# Tuning a nanobody against a MaoC-like domain protein

The nanobody in this study covered a patch of helices and loops on a MaoC-like domain-containing protein from Actinomycetota, a surface that mixed nonpolar side chains with polar and charged ones. All structures and binding changes described here were computed, and none was measured.

Target sequence: MTAQVAYADVEPGTELPSRSFPVDRARLVRYAGASGDFNPIHWNERFAKDVGLPDVIAHGMFTMAEAARVVTDWTGDPGALVEYGVRFTKPVVVPDDEEGAVIEVAAKVAKKLDDEERTVQIDLTVTSAGTKVLGMSRAVVRLA

Starting nanobody: EVQLVESGGGLVQAGGSLRLSCVASGITIGDDFTAWYRQPPGNERDWVATIIDGKIRYADSVKGRFTVSRDNAKNTLYLQMNSLEPEDTATYYCWDVNFNIWGQGTLVTVSS

Structure prediction before any mutation:
Amino acid sequence: MTAQVAYADVEPGTELPSRSFPVDRARLVRYAGASGDFNPIHWNERFAKDVGLPDVIAHGMFTMAEAARVVTDWTGDPGALVEYGVRFTKPVVVPDDEEGAVIEVAAKVAKKLDDEERTVQIDLTVTSAGTKVLGMSRAVVRLA
Amino acid sequence: EVQLVESGGGLVQAGGSLRLSCVASGITIGDDFTAWYRQPPGNERDWVATIIDGKIRYADSVKGRFTVSRDNAKNTLYLQMNSLEPEDTATYYCWDVNFNIWGQGTLVTVSS
Repeated sequence: MTAQVAYADVEPGTELPSRSFPVDRARLVRYAGASGDFNPIHWNERFAKDVGLPDVIAHGMFTMAEAARVVTDWTGDPGALVEYGVRFTKPVVVPDDEEGAVIEVAAKVAKKLDDEERTVQIDLTVTSAGTKVLGMSRAVVRLA
Repeated sequence: EVQLVESGGGLVQAGGSLRLSCVASGITIGDDFTAWYRQPPGNERDWVATIIDGKIRYADSVKGRFTVSRDNAKNTLYLQMNSLEPEDTATYYCWDVNFNIWGQGTLVTVSS
């Protein structure tokens, strides 16, 4: 497993390319089928509003997985991702329109962890509609 | 690991009260979307209440009788059930929406 980013080429503060990940209601239906999470808050607008949400929301795990792509696209190798963790804070609200919602991800190298293993910590900032939807979002990656 | 554990169930006479607890480990309840569901014997799970960012909603069948509260220091969500009816007999579950994780449930039996 070989990342396309060399360990020697990064320093603390190195920014990864920012990414925007659109999500619409159709994506959520496909994700429900793939994940087996059919809770109606992810596809039934009336139920979502009844339980106190402003609208249908994305699955928390979907949001977490999409945000990880900023790291895996950067490395070019999903196997470079050694650890990944988030804290869920706010839902991603997905309106019933062609635009849907957007998950905005910025990421940077926070520190170099181990010269021999070539591991770094990546800190992610994940927002939707100006609201932080994931907190304490960190990945550990092994670079080339 | 993320884990939810319900407790406080038991046998109670109609008109009585019980308080259920849901203790979380691996997550902080107050920052997540959680819910109470119940499964009557031989039936599907029914929604009871949701807690989203401090806002609480109740199913019509329990509104006015059930109250959700939480204790952040103990990372615990409570369901106070008053004026219990035989129709409230069920296994009660708490559920974390983001991790899609259910507890094992606690049985409530309401006798007439």

Residues are numbered sequentially along each chain, not by an antibody scheme.

In the starting model, the binder's CDR2 residues T50, I52 and R57, with framework W47 and CDR1 F33, covered the target patch formed by F47, V51, G52 and L53. Binder D31 and D53 made salt bridges with target R87 and K90, respectively. CDR3 lay across target D37, N39, I41, G60 and F88, and framework Y37 hydrogen-bonded to target N39. A script chose the mutations, applying each set to the best design so far.

## 1. N98H

In the N98H variant, predicted recognition of the target was poorer. Binder N98, in CDR3, had rested against target G60 and F88, whereas the histidine design could not be placed reliably on the target. The larger, rigid ring may have been hard to fit so close to the target backbone at G60. The starting design was kept.

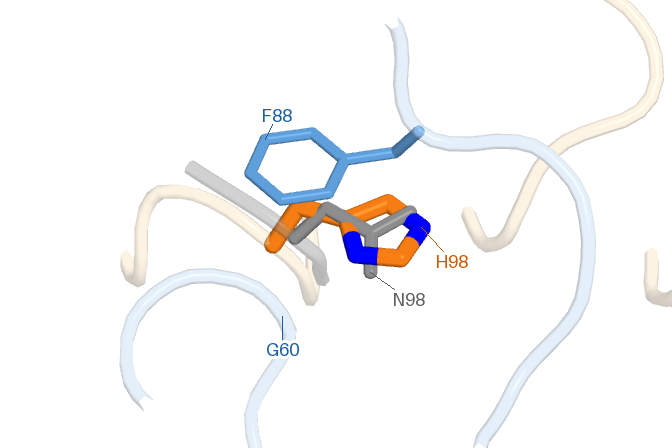
The N98H mutation is shown with target G60 and F88, with the old side chain in gray, the new one in orange and target residues in blue. Here and below, any dashes link polar atoms that lie close in one sampled model; the text goes by what most predictions agree on, which may be fewer bonds.

## 2. I52V+V97L

The I52V+V97L variant's modelled grip on the target was looser than before. Binder I52 in CDR2 had contacted target L53, and V97 in CDR3 had contacted target I41. Both positions stayed hydrophobic, one losing a carbon and the other gaining one, so shape may have mattered. With no dependable model of the complex, neither mutation could be singled out, and both were dropped.

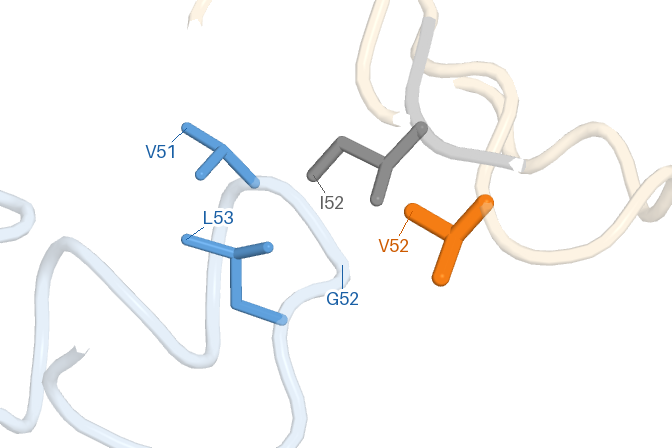
The I52V mutation is shown with target V51, G52 and L53.

## 3. D31M+W95H+N98I

Against the best design so far, the D31M+W95H+N98I variant lost on predicted affinity. D31M removed the CDR1 charge that paired with target R87, W95H shrank the CDR3 ring lying on target N39, and N98I put a branched, nonpolar group where asparagine had met target G60 and F88. The new binding geometry was uncertain, leaving the cause unresolved. The starting design remained in place.

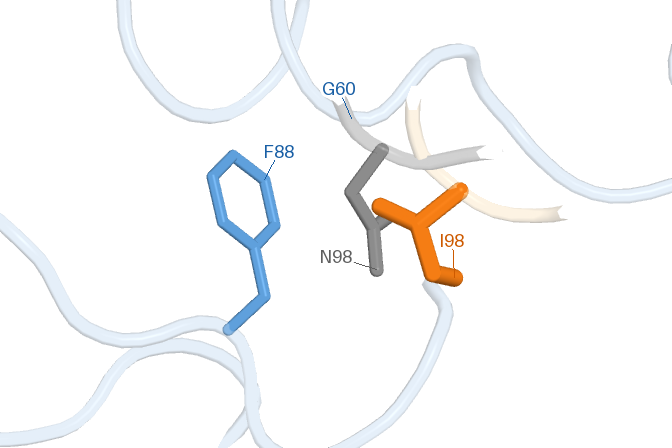
The N98I mutation is shown with target G60 and F88.

## 4. F99W

The binder bearing F99W was predicted to stick to the target better than the best design so far. In CDR3, F99 had leaned on target F88. Tryptophan kept that contact and also reached the helical target residues M61 and M64. Flexible methionine side chains mould well around aromatic rings, so the larger indole probably covered this nonpolar site more fully. F99W was carried forward.

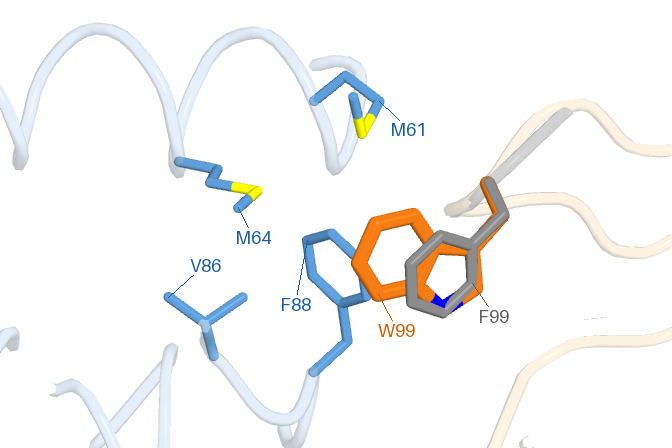
The F99W mutation is shown with target M61, M64, V86 and F88.

## 5. I52R

In the calculations, I52R rendered the binder far less sticky toward the target. In the F99W design, binder I52 had nestled against target V51 and L53. Arginine brought a long, charged side chain to that greasy spot, and no credible bound arrangement emerged. The cost of stripping water from a charge with no partner was a plausible cause. The mutation was discarded.

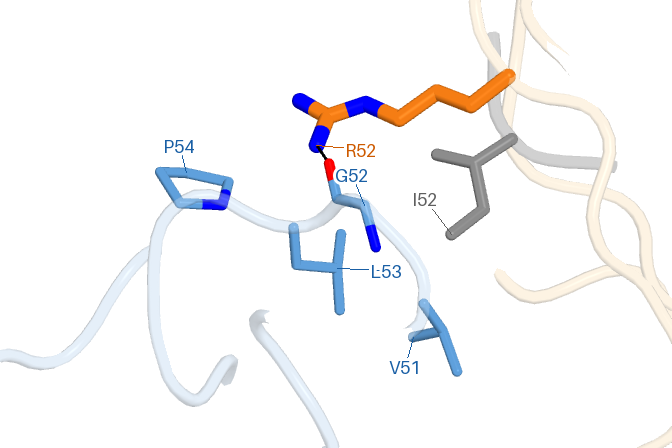
The I52R mutation is shown with target V51, G52, L53 and P54.

## 6. D31E

With D31E applied, binding to the target was expected to be maintained. Binder D31 had touched target R87 and formed a salt bridge with it, while the longer glutamate made no lasting contact with the target. The bridge therefore seemed to contribute little, as is common where water competes for charged groups. The F99W design stayed the best so far.

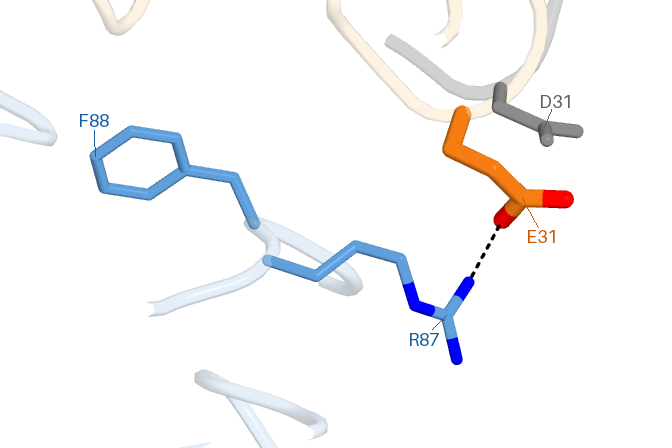
The D31E mutation is shown with target R87 and F88.

## 7. N98G

In the N98G variant, predicted recognition of the target was intact. Asparagine had pressed against target G60 and F88, but glycine only grazed these residues and M61. Elsewhere, binder W99 reached target V86 and binder N100 gained a hydrogen bond to target D37, while binder F33 lost contact with target P91. The gains and losses may have cancelled out, and the variant was not adopted.

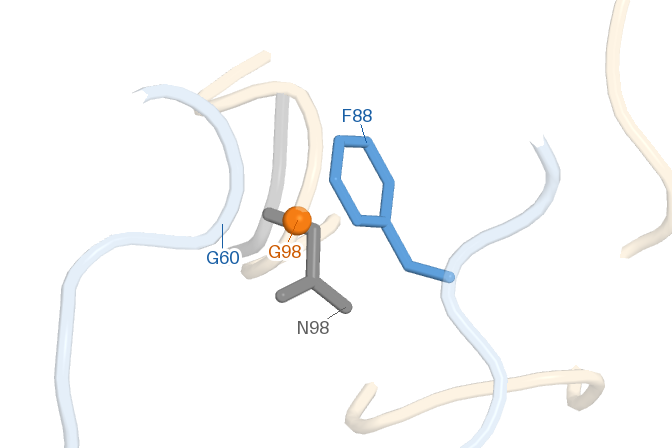
The N98G mutation is shown with target G60 and F88.

## 8. R57Y

The R57Y variant's computed grip on the target was no tighter or looser than before. At this CDR2 position, tyrosine lay against target V51 and G52 just as arginine had. This suggested that the contact relied on side-chain surface more than on positive charge. The best design so far was unchanged.

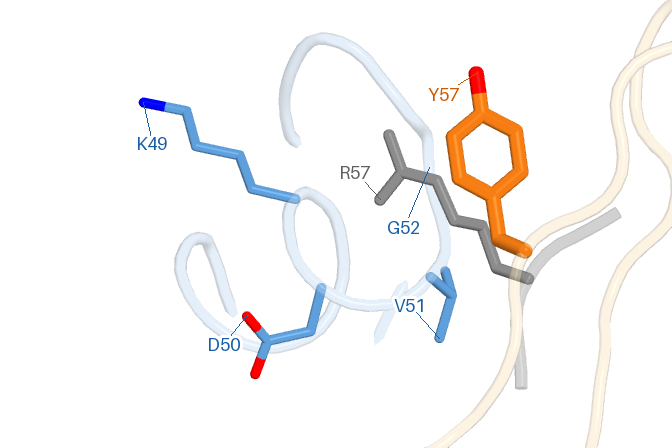
The R57Y mutation is shown with target K49, D50, V51 and G52.

## 9. D31F+T50E+W99M

Against the best design so far, the D31F+T50E+W99M variant lost heavily on predicted affinity. D31F removed the charge facing target R87, T50E introduced one where threonine had touched nonpolar target V51, and W99M replaced the broad ring on target M61, M64 and F88 with a slim chain. The last two looked chemically costly, but the complex was too uncertain to apportion blame. None was kept.

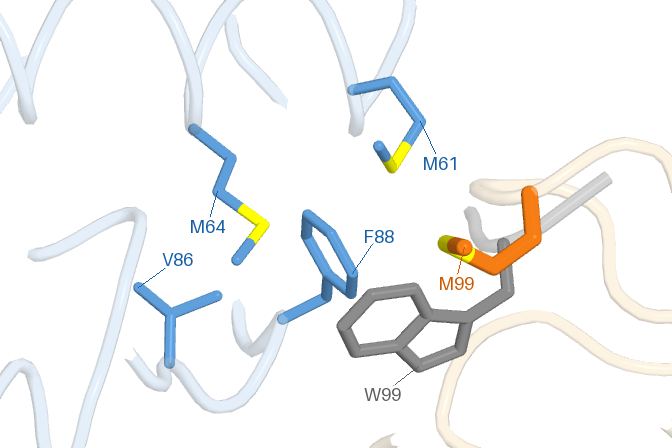
The W99M mutation is shown with target M61, M64, V86 and F88.

## 10. T50G+N98H

The binder bearing T50G+N98H was predicted to stick to the target far worse than the best design so far. T50G deleted the CDR2 side chain that met target V51, and N98H repeated a change near target G60 and F88 that had been unfavorable alone. Glycine may have added to the damage by loosening CDR2, although no trustworthy structure was available to check this. The pair was rejected.

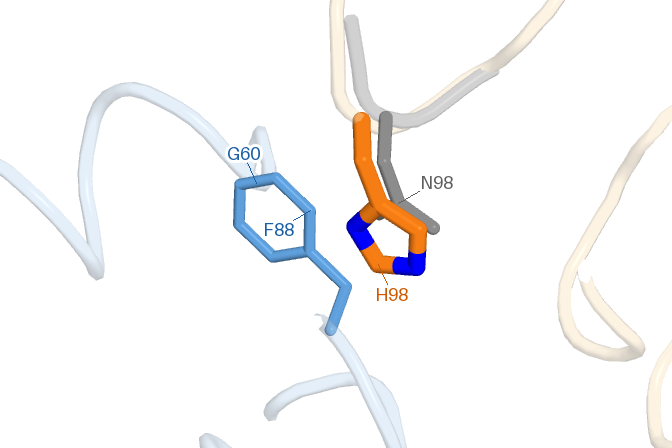
The N98H mutation is shown with target G60 and F88.

## 11. N98K+N100S

N98K+N100S rendered the modelled binder far less sticky toward the target. In CDR3, K98 kept asparagine's contact with target F88 but lost G60, and S100 hydrogen-bonded to target D37, against which N100 had simply rested. Binder I52 gained contact with target G52, while binder W99 lost target M64. The long lysine may have nudged CDR3 out of position, at a cost the new hydrogen bond could not repay. Neither mutation was retained.

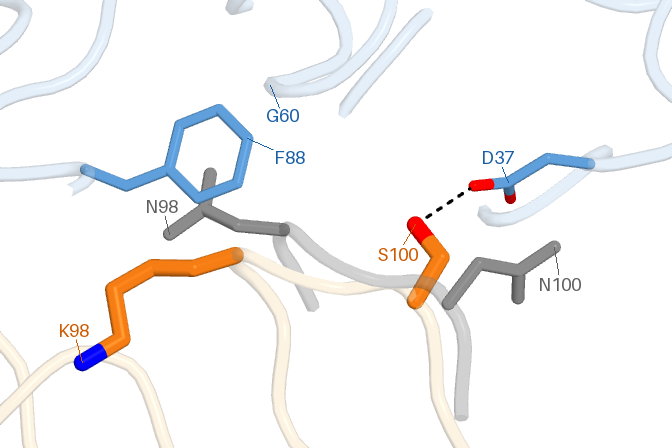
The N98K and N100S mutations are shown with target D37, G60 and F88.

## 12. D32S

With D32S applied, computed binding to the target was maintained. Binder D32, in CDR1, had only brushed target F88, and serine made no persistent contact, although binder D53 gained packing against target K90. Exchanging one small polar group for another apparently mattered little where neither did much. The F99W design remained the reference.

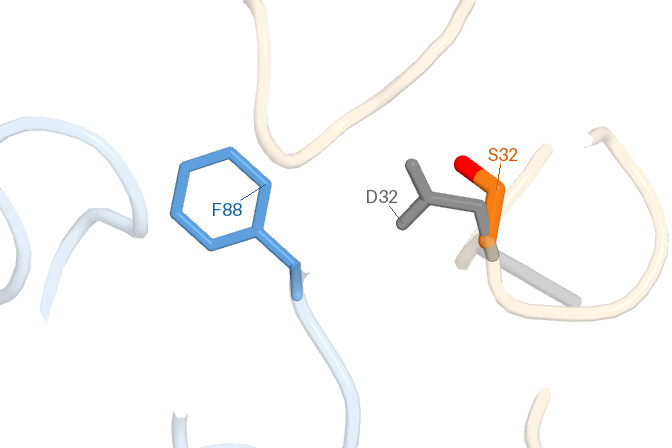
The D32S mutation is shown with target F88.

## 13. F33E+I52F+W99M

In the F33E+I52F+W99M variant, predicted recognition of the target was far poorer. Binder F33 had met target P91, I52 had met target V51 and L53, and W99 had covered target M61, M64 and F88. These nonpolar positions received a charge, a bulkier ring and a smaller side chain, respectively. Any could have hurt, and the new contacts could not be established. The design was set aside.

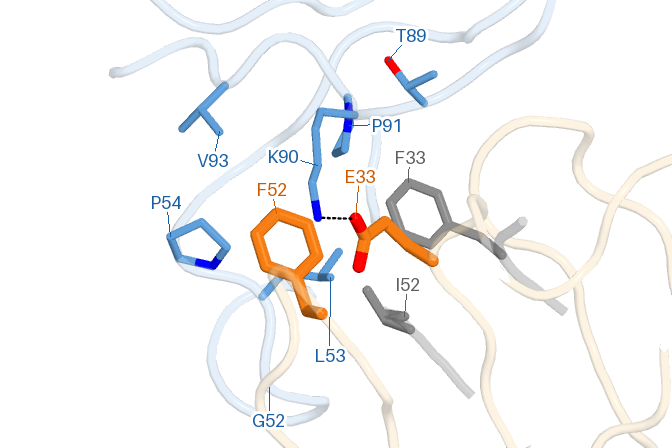
The I52F and F33E mutations are shown with target G52, L53, P54, T89, K90, P91 and V93.

## 14. D31N+N98Y+N100E

The D31N+N98Y+N100E variant's predicted grip on the target was looser than before. Neutral N31 lost the salt bridge and scarcely reached target R87. Binder Y98 lay on target F88 and P91 instead of G60 and F88, and E100 touched target H59 and D37, bringing its negative charge close to that of the aspartate.

As with N98K+N100S, binder I52 gained target G52 and binder W99 lost target M64. Charge repulsion and displacement by a large residue at position 98 were both plausible causes. The mutations were dropped.

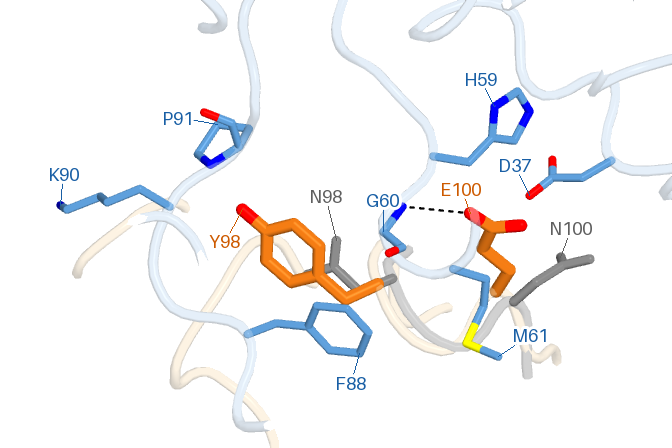
The N98Y and N100E mutations are shown with target D37, H59, G60, M61, F88, K90 and P91.

## 15. D32Y+R57K+N98G

Against the best design so far, the D32Y+R57K+N98G variant won on predicted affinity by a wide margin. Where binder D32 had hardly reached target F88, tyrosine stretched along the target loop of F88, T89, K90 and P91. Binder K57 kept contact with target V51, gave up G52 and hydrogen-bonded to the backbone of target D50. G98 again only skimmed target G60, M61 and F88. Binder F33 and W95 gained contact with target I41, and I52 with target G52, while F33 left target P91.

Because N98G alone had been neutral, the broad new tyrosine contact was an attractive explanation. However, neither D32Y nor R57K was tested alone, and the mutations may have cooperated. All three were carried forward with F99W.

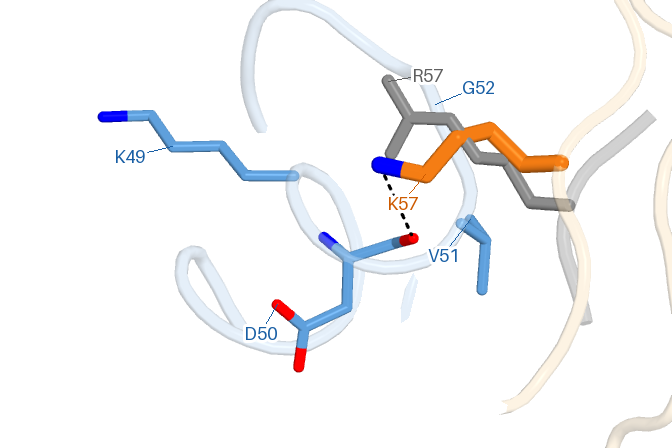
The R57K mutation is shown with target K49, D50, V51 and G52.

## 16. F33L+V97S

The binder bearing F33L+V97S was predicted to stick to the target better than the best design so far. In CDR1, F33 had contacted target I41, L53 and I57, whereas leucine kept only L53. In CDR3, serine made only glancing contact with target I41, where valine had packed. Binder T50 also lost a hydrogen bond to the backbone of target V51. These losses did not explain the gain, though smaller side chains might have eased crowding. Both mutations were kept.

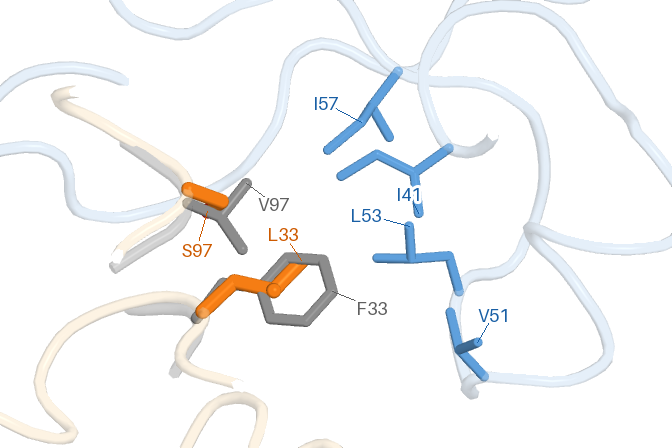
The F33L and V97S mutations are shown with target I41, V51, L53 and I57.

## The best design and what the predictions favored

The best design overall was D32Y+F33L+R57K+V97S+N98G+F99W. It was predicted to bind far better than the starting nanobody, and its interface was modelled with confidence.

Final sequence: EVQLVESGGGLVQAGGSLRLSCVASGITIGDYLTAWYRQPPGNERDWVATIIDGKIKYADSVKGRFTVSRDNAKNTLYLQMNSLEPEDTATYYCWDSGWNIWGQGTLVTVSS

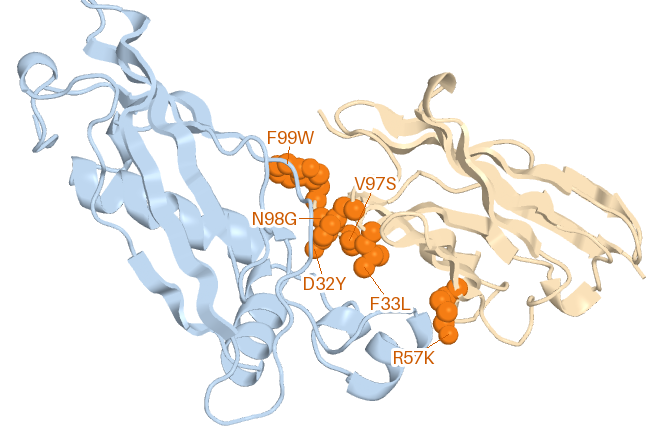
The whole final complex is shown with the target in pale blue, the binder in pale orange and side chains that differ from the start as orange spheres.

The predictions favored large aromatic side chains at two binder positions. Tryptophan at 99, the only mutation to help on its own, covered target M61, M64, V86 and F88. Tyrosine at 32, supported only in combination, lay along the target loop from F88 to P91. A nonpolar group of L33, W47 and I52 covered the target's F47 and V51 to L53, helped by position 57, where arginine, tyrosine and lysine all supplied contact. Binder W95 lay on target N39 and I41, and N100 on target D37. The hydrogen bond from binder Y37 to target N39 and the salt bridge from binder D53 to target K90 persisted, though neither was tested by mutation.

Elsewhere, the predictions favored restraint: glycine or asparagine at 98, and the smaller leucine and serine as a pair at 33 and 97. Every design with a larger residue at 98 or a replacement for I52 fared worse, although only N98H and I52R were isolated. On the weaker evidence of combined mutations, the predictions also argued against shrinking W99, placing acids at 33 or 50 beside nonpolar target surface, or setting a negative charge at 100 next to target D37.